User: The target is a short subunit dehydrogenase from Bradyrhizobium: MVARGWGRIIFISTSLDTMLDPGHVMYGMTKASGEAFIAALAASLRSTGVTANVLLPGGPIATRMAAEMGDPKALLQPEIMAAPITWLASDASSDVTGRRFIAAKWNTALPPAQAAQAASSPAAWAGYGDTSIKPL
The starting design is a 67-residue minibinder: MSEEKKEFVKSAMNAMMEAYKNAGGDIRKARESLVKVAKSILEEAKKRGFDILEVVAATLDAMQRQQ

Computed backbone of the complex, before any changes:
């Protein structure tokens, strides 16, 4: 990637509620670390033609097992990931790095650049300001 | 991977895990600590001539295998 001056790094993550769930400490730790590495890679790879971004579904994804266990209408369809992955992997996203995208917020009726802007925030949760996470 | 690189990855994994645990569920502290540690890992990997993409992938893989 760097040797060629082009590359796309997409880290698949999860919601902050899941990431910080005390019942899933090892899963949350790995996902939080991955997002932190993406923020660091984006900074280190700036101007190389390589971008690094985070993508998450925004809710539970419908699979055969998940649909059998719950209400299928409440589950996100796996194909919601396709449009953001395709755009983030394309030349059109060459200036987009260090961002966190929520696939469920990606409105495919919009031009892709507008959908991306609406579905994204800075990586590593910069938008979670001064409030502490409330204990359960 | 070379033995030196394997030891580097193990140290990187431990540093990330420690930073996460020390944050105690505070997202702001976790963000600051994890990003700082991640940047330090990339800088040290560069100094040693390691491919930073390989190091990140190997470190995350090692963390995932820790159960």
């Amino acid at each position: 990637m760097v040797a060629r001056g082009w590359g796309r790094i997409i880290f698949i993550s999860t919601s902050l509620d899941t990431m910080l769930d005390p019942g899933h400490v090892m899963y949350g730790m790995t996902k939080a670390s991955g997002e932190a590495f993406i923020a660091a890679l984006a900074a280190s790879l700036r101007s190389t033609g390589v971008t690094a971004n985070v993508l998450l579904p925004g809710g539970p994804i419908a699979t055969r097992m998940a649909a059998e266990m719950g209400d299928p209408k409440a589950l996100l369809q796996p194909e919601i990931m396709a449009a953001p992955i395709t755009w983030l992997a394309s030349d059109a996203s060459s200036d987009v790095t260090g961002r966190r995208f929520i696939a469920a917020k990606w409105n495919t009726a919009l031009p892709p650049a507008q959908a991306a802007q609406a579905a994204s925030s800075p990586a590593a949760w910069a938008g979670y300001g001064d409030t502490s996470i409330k204990p359960l | 991977m070379s033995e030196e690189k394997k030891e580097f990855v193990k140290s990187a994994m431990n540093a990330m895990m420690e930073a996460y645990k020390n944050a105690g569920g505070d997202i702001r502290k976790a963000r600051e600590s994890l990003v700082k540690v991640a940047k330090s890992i990339l800088e040290e990997a560069k100094k040693r001539g390691f491919d930073i993409l390989e190091v990140v992938a190997a470190t995350l893989d090692a963390m995932q295998r820790q159960q």
How does it sit?

Advisor: All structures and effects on binding here are computed, not measured. The binder's three helices cover a mostly nonpolar surface. Helix 1 lies on target M29 and S33, helix 2 runs from the target's W125 loop to S44, and helix 3 covers target F11, F37 and L41. This design is our first baseline.

User: True or false: R28->K weakens binding.

Advisor: False; predicted binding barely shifts, so the baseline stays. In helix 2, arginine makes a salt bridge with target D130 and a hydrogen bond to the backbone of G129. Lysine keeps neither, suggesting that these links are dispensable.

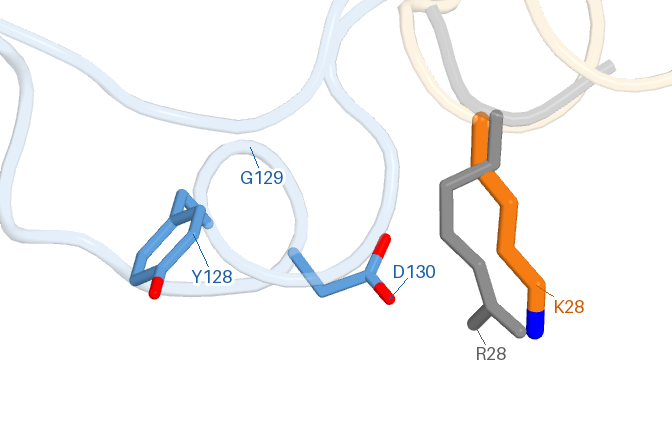
R28->K near target G129 and D130, with the old side chain gray, the new one orange and the target blue. Here and below, any dashes link polar atoms that lie close in one sampled model; some don't hold up in repeat predictions, and the text doesn't count them.

User: Is A30->M with L53->I a gain in affinity?

Advisor: Yes, predicted affinity improves, making this the baseline. In helix 2, methionine reaches target L20 and W125, where alanine has no stable contact. In helix 3, isoleucine keeps target M1 and I9 and trades L41 for L45. Binder R31 also gains a hydrogen bond to the target's Y128 backbone. Added nonpolar packing may help, though either mutation could be responsible.

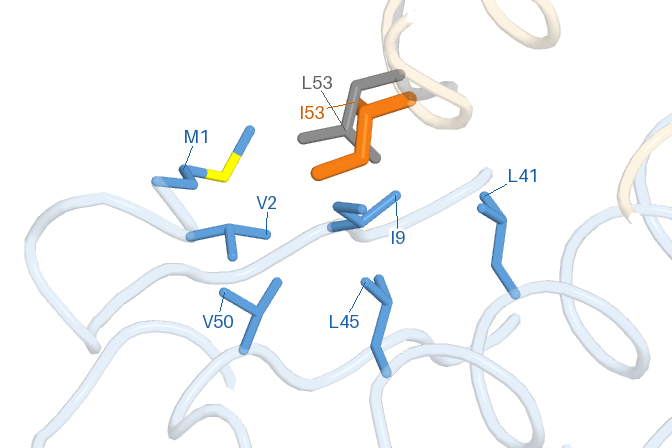
L53->I among target M1, I9, L41 and L45.

User: What is the net effect of M30->I, L34->M, A38->V and Q66->L?

Advisor: Essentially none is predicted, and the baseline stands. I30 loses target L20, M34 trades target W125 for S33, V38 adds target A40, and L66 still meets target M26. These nonpolar replacements may be tolerated or may offset one another.

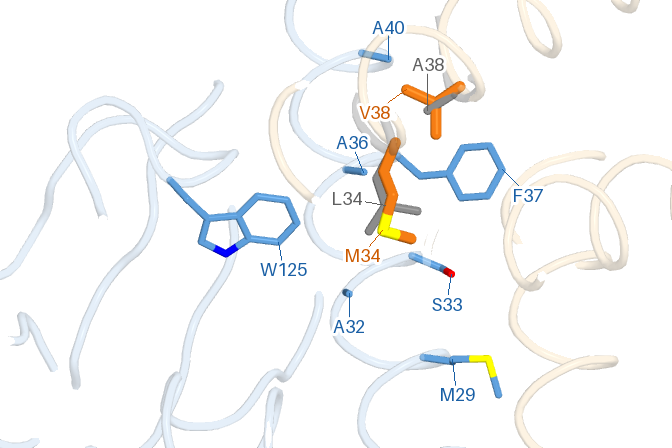
L34->M and A38->V near target A32, S33, A36 and F37.

User: Is the variant with Y20->R, L34->A, I41->Q and I52->V predicted to bind better?

Advisor: No, far worse. In helix 1, arginine keeps target M29 but loses the tyrosine's packing on G28 and A32 and its hydrogen bond to M19. A34 leaves target A32 and W125, Q41 only grazes target F37, and V52 loses target L45. Smaller or more polar side chains probably leave this surface poorly covered.

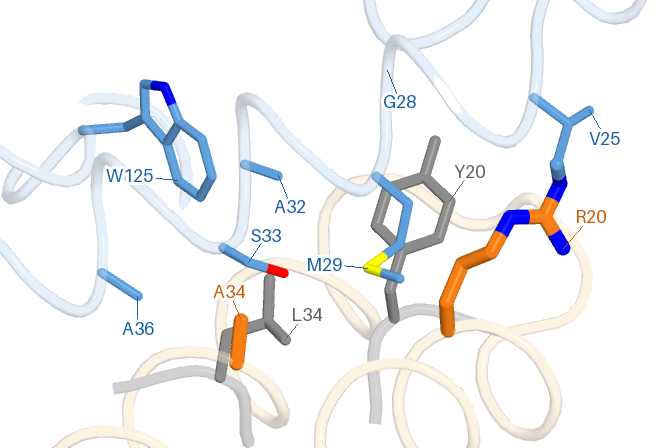
Y20->R and L34->A near target G28, M29 and A32.

User: Is the binder improved by I27->F, M30->I, R31->L and L42->T?

Advisor: It appears not; predicted binding worsens. F27 leaves target W125 and Y128, and I30 has no lasting contact. L31 cannot replace the arginine's salt bridge to target D130 or its hydrogen bonds to the W125 and Y128 backbone. T42 exchanges packing on target L41 for a hydrogen bond to S44. A looser hold on the loop is a plausible cause.

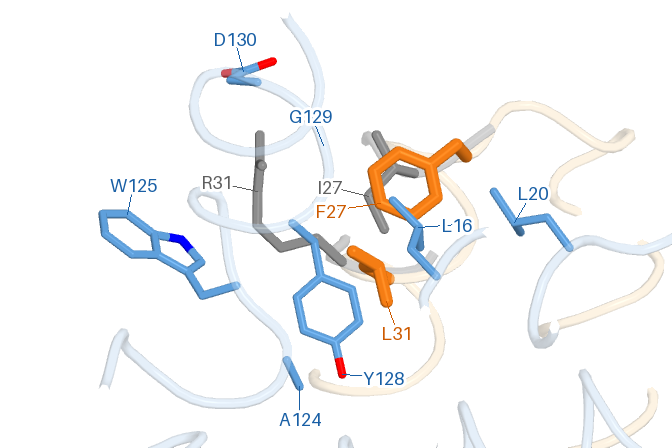
I27->F and R31->L near target L20, W125 and D130.

User: True or false: L34->F with I41->F weakens binding.

Advisor: True, it is predicted to be weaker. F34 trades target W125 for S33, while F41 only brushes the target's F37, which isoleucine packs against. Rigid rings may fit these helix 2 sites poorly.

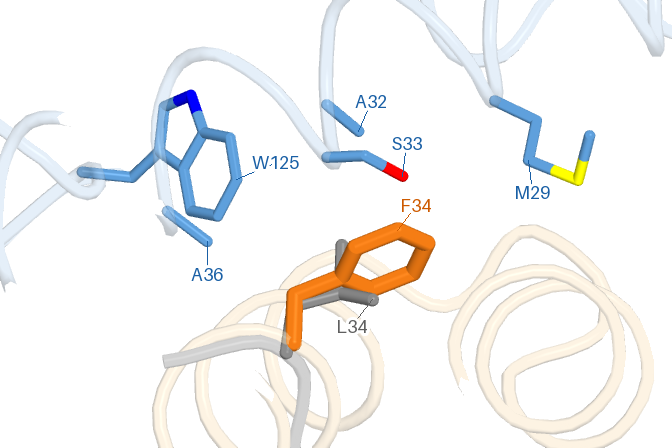
L34->F near target A32, S33 and W125.

User: Do R28->Q, K39->I, L42->V and Q67->H raise affinity?

Advisor: No, they reduce predicted affinity. I39 adds target L136, but V42 loses target L41, and terminal H67 drops the glutamine's hydrogen bonds to target M26 and T30. Q28 loses the salt bridge, and binder R31 its hydrogen bonds to the loop. Since R28->K is tolerated, the lost bridge alone is an unlikely explanation.

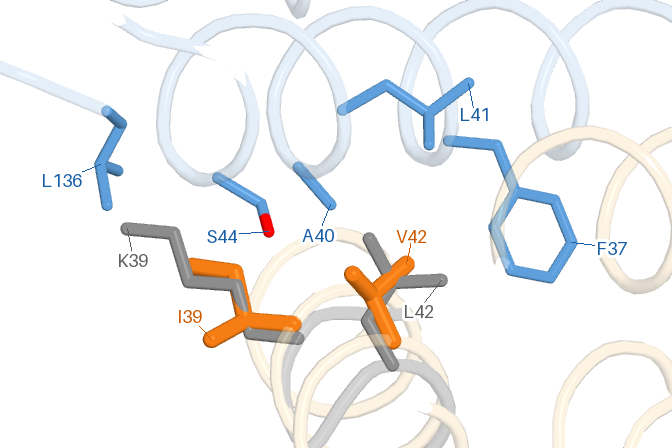
L42->V and K39->I near target A40, L41 and L136.

User: What is the net effect of I27->H, R28->S, I52->S and Q66->R?

Advisor: A predicted loss in binding. H27 leaves target W125 and Y128, S28 makes no stable contact, and binder R31 again loses its backbone hydrogen bonds. S52 is too small and polar to cover target L41 and L45 as isoleucine does, and R66 only skims target M26.

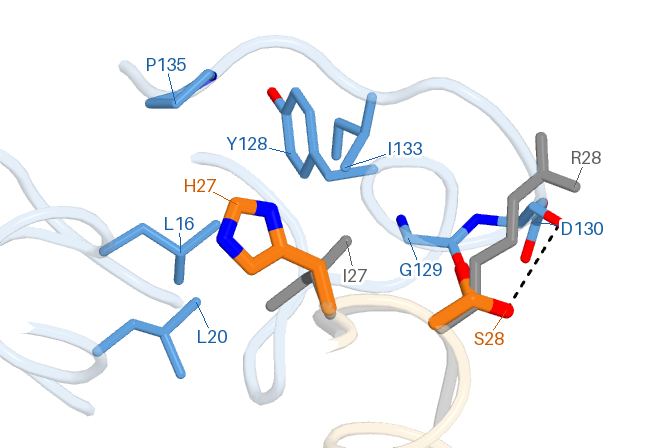
I27->H and R28->S near target L20, Y128 and D130.

User: Is the G25->L variant predicted to bind better?

Advisor: Yes, and it becomes the baseline. Glycine, in the loop between helices 1 and 2, hardly reaches target L20, whereas leucine packs against both L20 and P22. Covering this nonpolar patch probably explains the gain, despite lost contacts at binder K21 and L34.

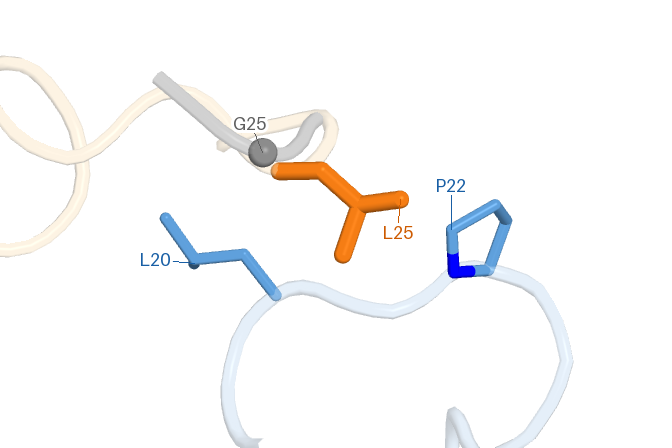
G25->L beside target L20 and P22.

User: Do L25->E, R31->S, A38->S and I41->L improve the binder?

Advisor: It appears not; modelled binding worsens. Charged E25 makes only glancing contact with target L20 and P22. S31 replaces the arginine's network with one hydrogen bond to the target's A124 backbone. S38 and the binder's L41 keep their partners, so the first two mutations are likelier causes.

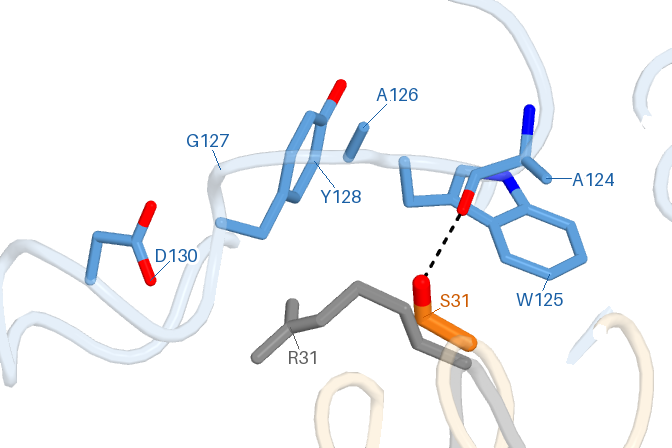
R31->S near target A124, W125, Y128 and D130.

User: True or false: R31->Q with L34->P weakens binding.

Advisor: True, according to the prediction. Glutamine holds on to target W125 but loses Y128 and the D130 salt bridge. Proline gives up target A32 and, lacking a backbone NH, may also distort helix 2.

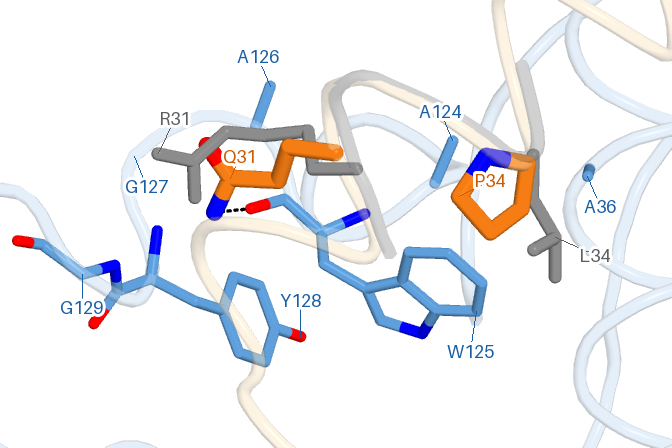
R31->Q and L34->P near target A36, W125 and Y128.

User: Do Y20->F, K21->M, I41->L and L42->V bring a gain in affinity?

Advisor: Yes, predicted affinity improves, and all four enter the baseline. F20 keeps target G28, M29 and A32 without the hydroxyl's hydrogen bond. M21 grazes target V25, the binder's L41 stays on target F37, and V42 loses target L41. Binder V35 gains target A124 and W125. The contacts do not single out a cause, and I41->L and L42->V also appear in weaker variants.

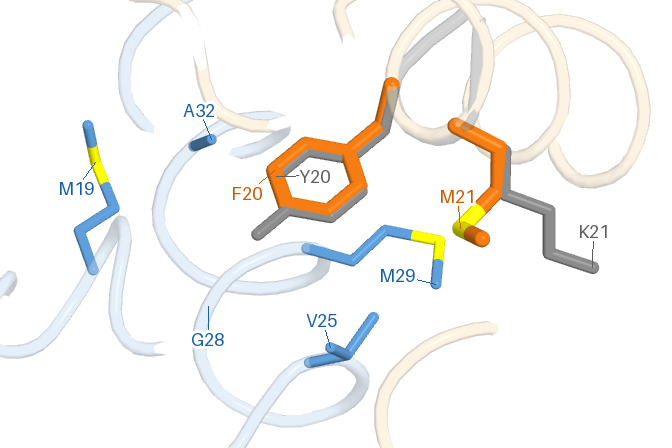
Y20->F and K21->M near target V25, G28, M29 and A32.

User: What is the net effect of T59->E?

Advisor: A net loss in predicted binding. Both side chains meet target F37 from helix 3, so the contacts do not explain it. A negative charge beside that nonpolar ring may be costly.

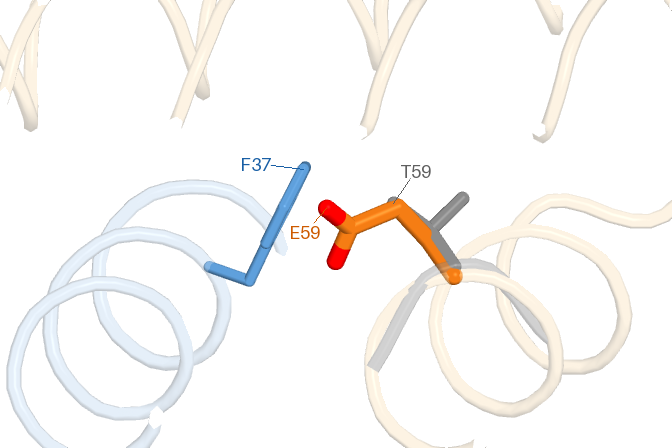
T59->E beside target F37.

User: Is the variant with L25->S, A38->T, V56->W and Q67->M predicted to be better?

Advisor: No, far worse. S25 swaps packing on target L20 and P22 for a backbone hydrogen bond, T38 keeps its partners, and M67 loses the hydrogen bonds to target M26 and T30. W56 adds target I9 and I38, but its bulk may crowd a site that valine already fits.

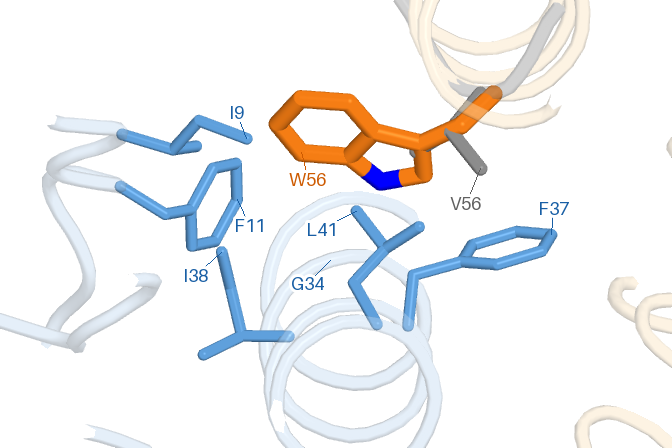
V56->W among target I9, F37, I38 and L41.

User: Is the binder improved by I27->V and V35->D?

Advisor: It appears not; predicted binding falls. V27 shifts from target W125 and Y128 to L16 and L20. D35 loses the valine's packing on target A36, A124 and W125, and brings a charge to a largely nonpolar spot.

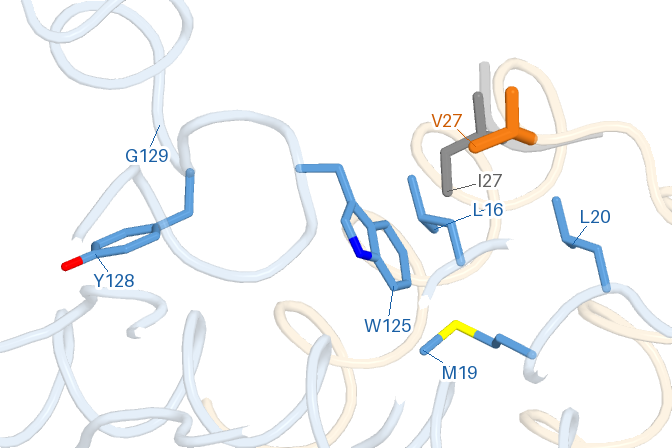
I27->V near target L16, L20, W125 and Y128.

User: True or false: S11->E with Q66->M weakens binding.

Advisor: False; predicted binding hardly moves, and the baseline is kept. Position 11 has no stable target contact either way. M66 packs more closely against target M26, with no evident benefit.

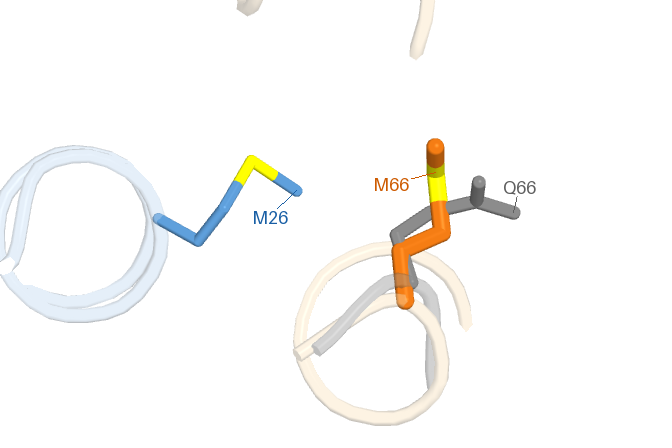
Q66->M beside target M26.

User: Is M13->L a gain-of-affinity mutation?

Advisor: No, predicted affinity is about the same, so it is not carried forward. Neither side chain engages the target from this helix 1 position, which probably explains the tolerance.

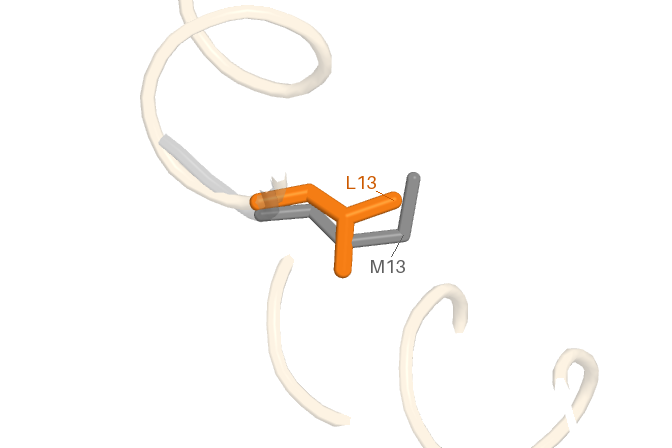
M13->L, with no target residue close enough to draw.

User: What is the net effect of F20->Y, L25->Y, E43->R and L60->F?

Advisor: A predicted loss. Y20 regains its hydrogen bond to target M19, Y25 keeps target L20 and P22, and R43 gives up a marginal contact. F60 keeps target F11 and adds T30 but loses S33, G34 and F37, so poorer fit in helix 3 may contribute.

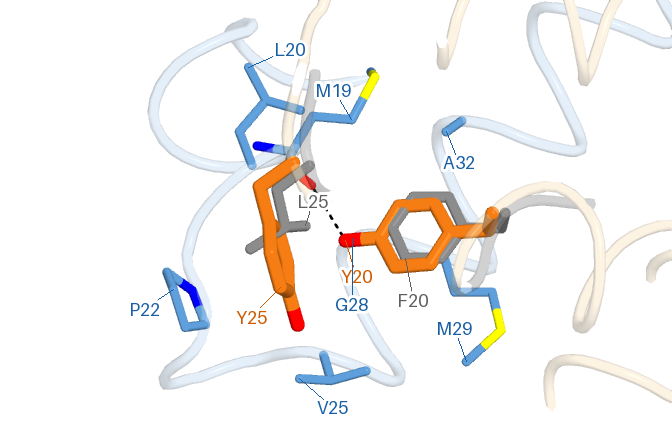
F20->Y and L25->Y near target M19, L20, P22 and M29.

User: Is the variant with M16->L, R31->A, A38->M and K46->E predicted to be better?

Advisor: No, far worse. L16 loses target F37, and A31 forfeits the arginine's hydrogen bonds and salt bridge. E46 gains a hydrogen bond to target S44. M38 adds target S33 but may crowd its neighbors, as binder L41 also loses target F37.

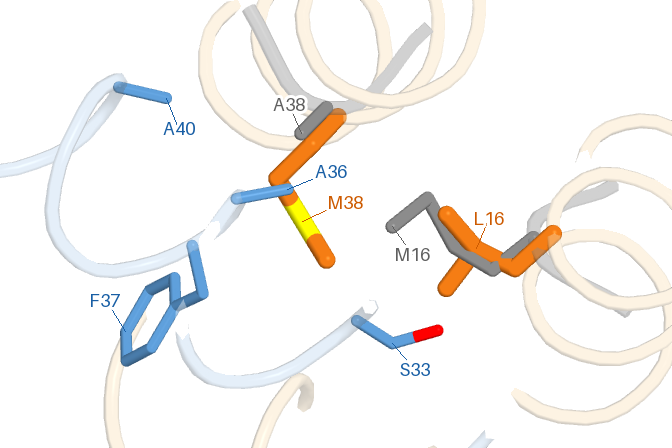
A38->M and M16->L near target S33, A36 and F37.

User: Which design is best overall?

Advisor: The one carrying Y20->F, K21->M, G25->L, A30->M, I41->L, L42->V and L53->I, which is predicted to bind far better than the start: MSEEKKEFVKSAMNAMMEAFMNAGLDIRKMRESLVKVAKSLVEEAKKRGFDIIEVVAATLDAMQRQQ

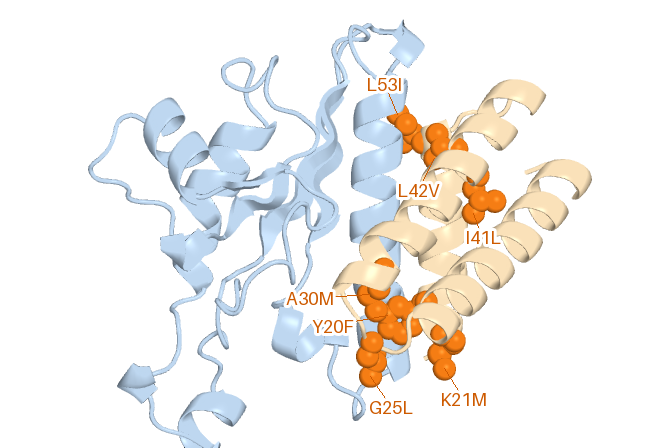
The final complex, with the target pale blue, the binder pale orange and the changed side chains as orange spheres.

User: What does this target want from a binder?

Advisor: The predictions favor close nonpolar packing. Binder M16, A38, L41, V42, T59, V56 and L60 surround target F37, F20 covers target M29 and A32, and I52 and I53 meet target L45. Leucine at 25, against target L20 and P22, is the one gain shown by a lone mutation.

At the target's W125 loop, they favor I27, M30 and V35 for packing, and R31 for backbone hydrogen bonds and the D130 salt bridge. Binder positions 11, 13, 28 and 66 look more forgiving.

They disfavor glutamate at 59 and, less certainly because the mutations come in groups, charge at 20, 25 or 35, replacing R31, a ring or a much smaller residue at 34, and aromatic bulk at 41, 56 or 60.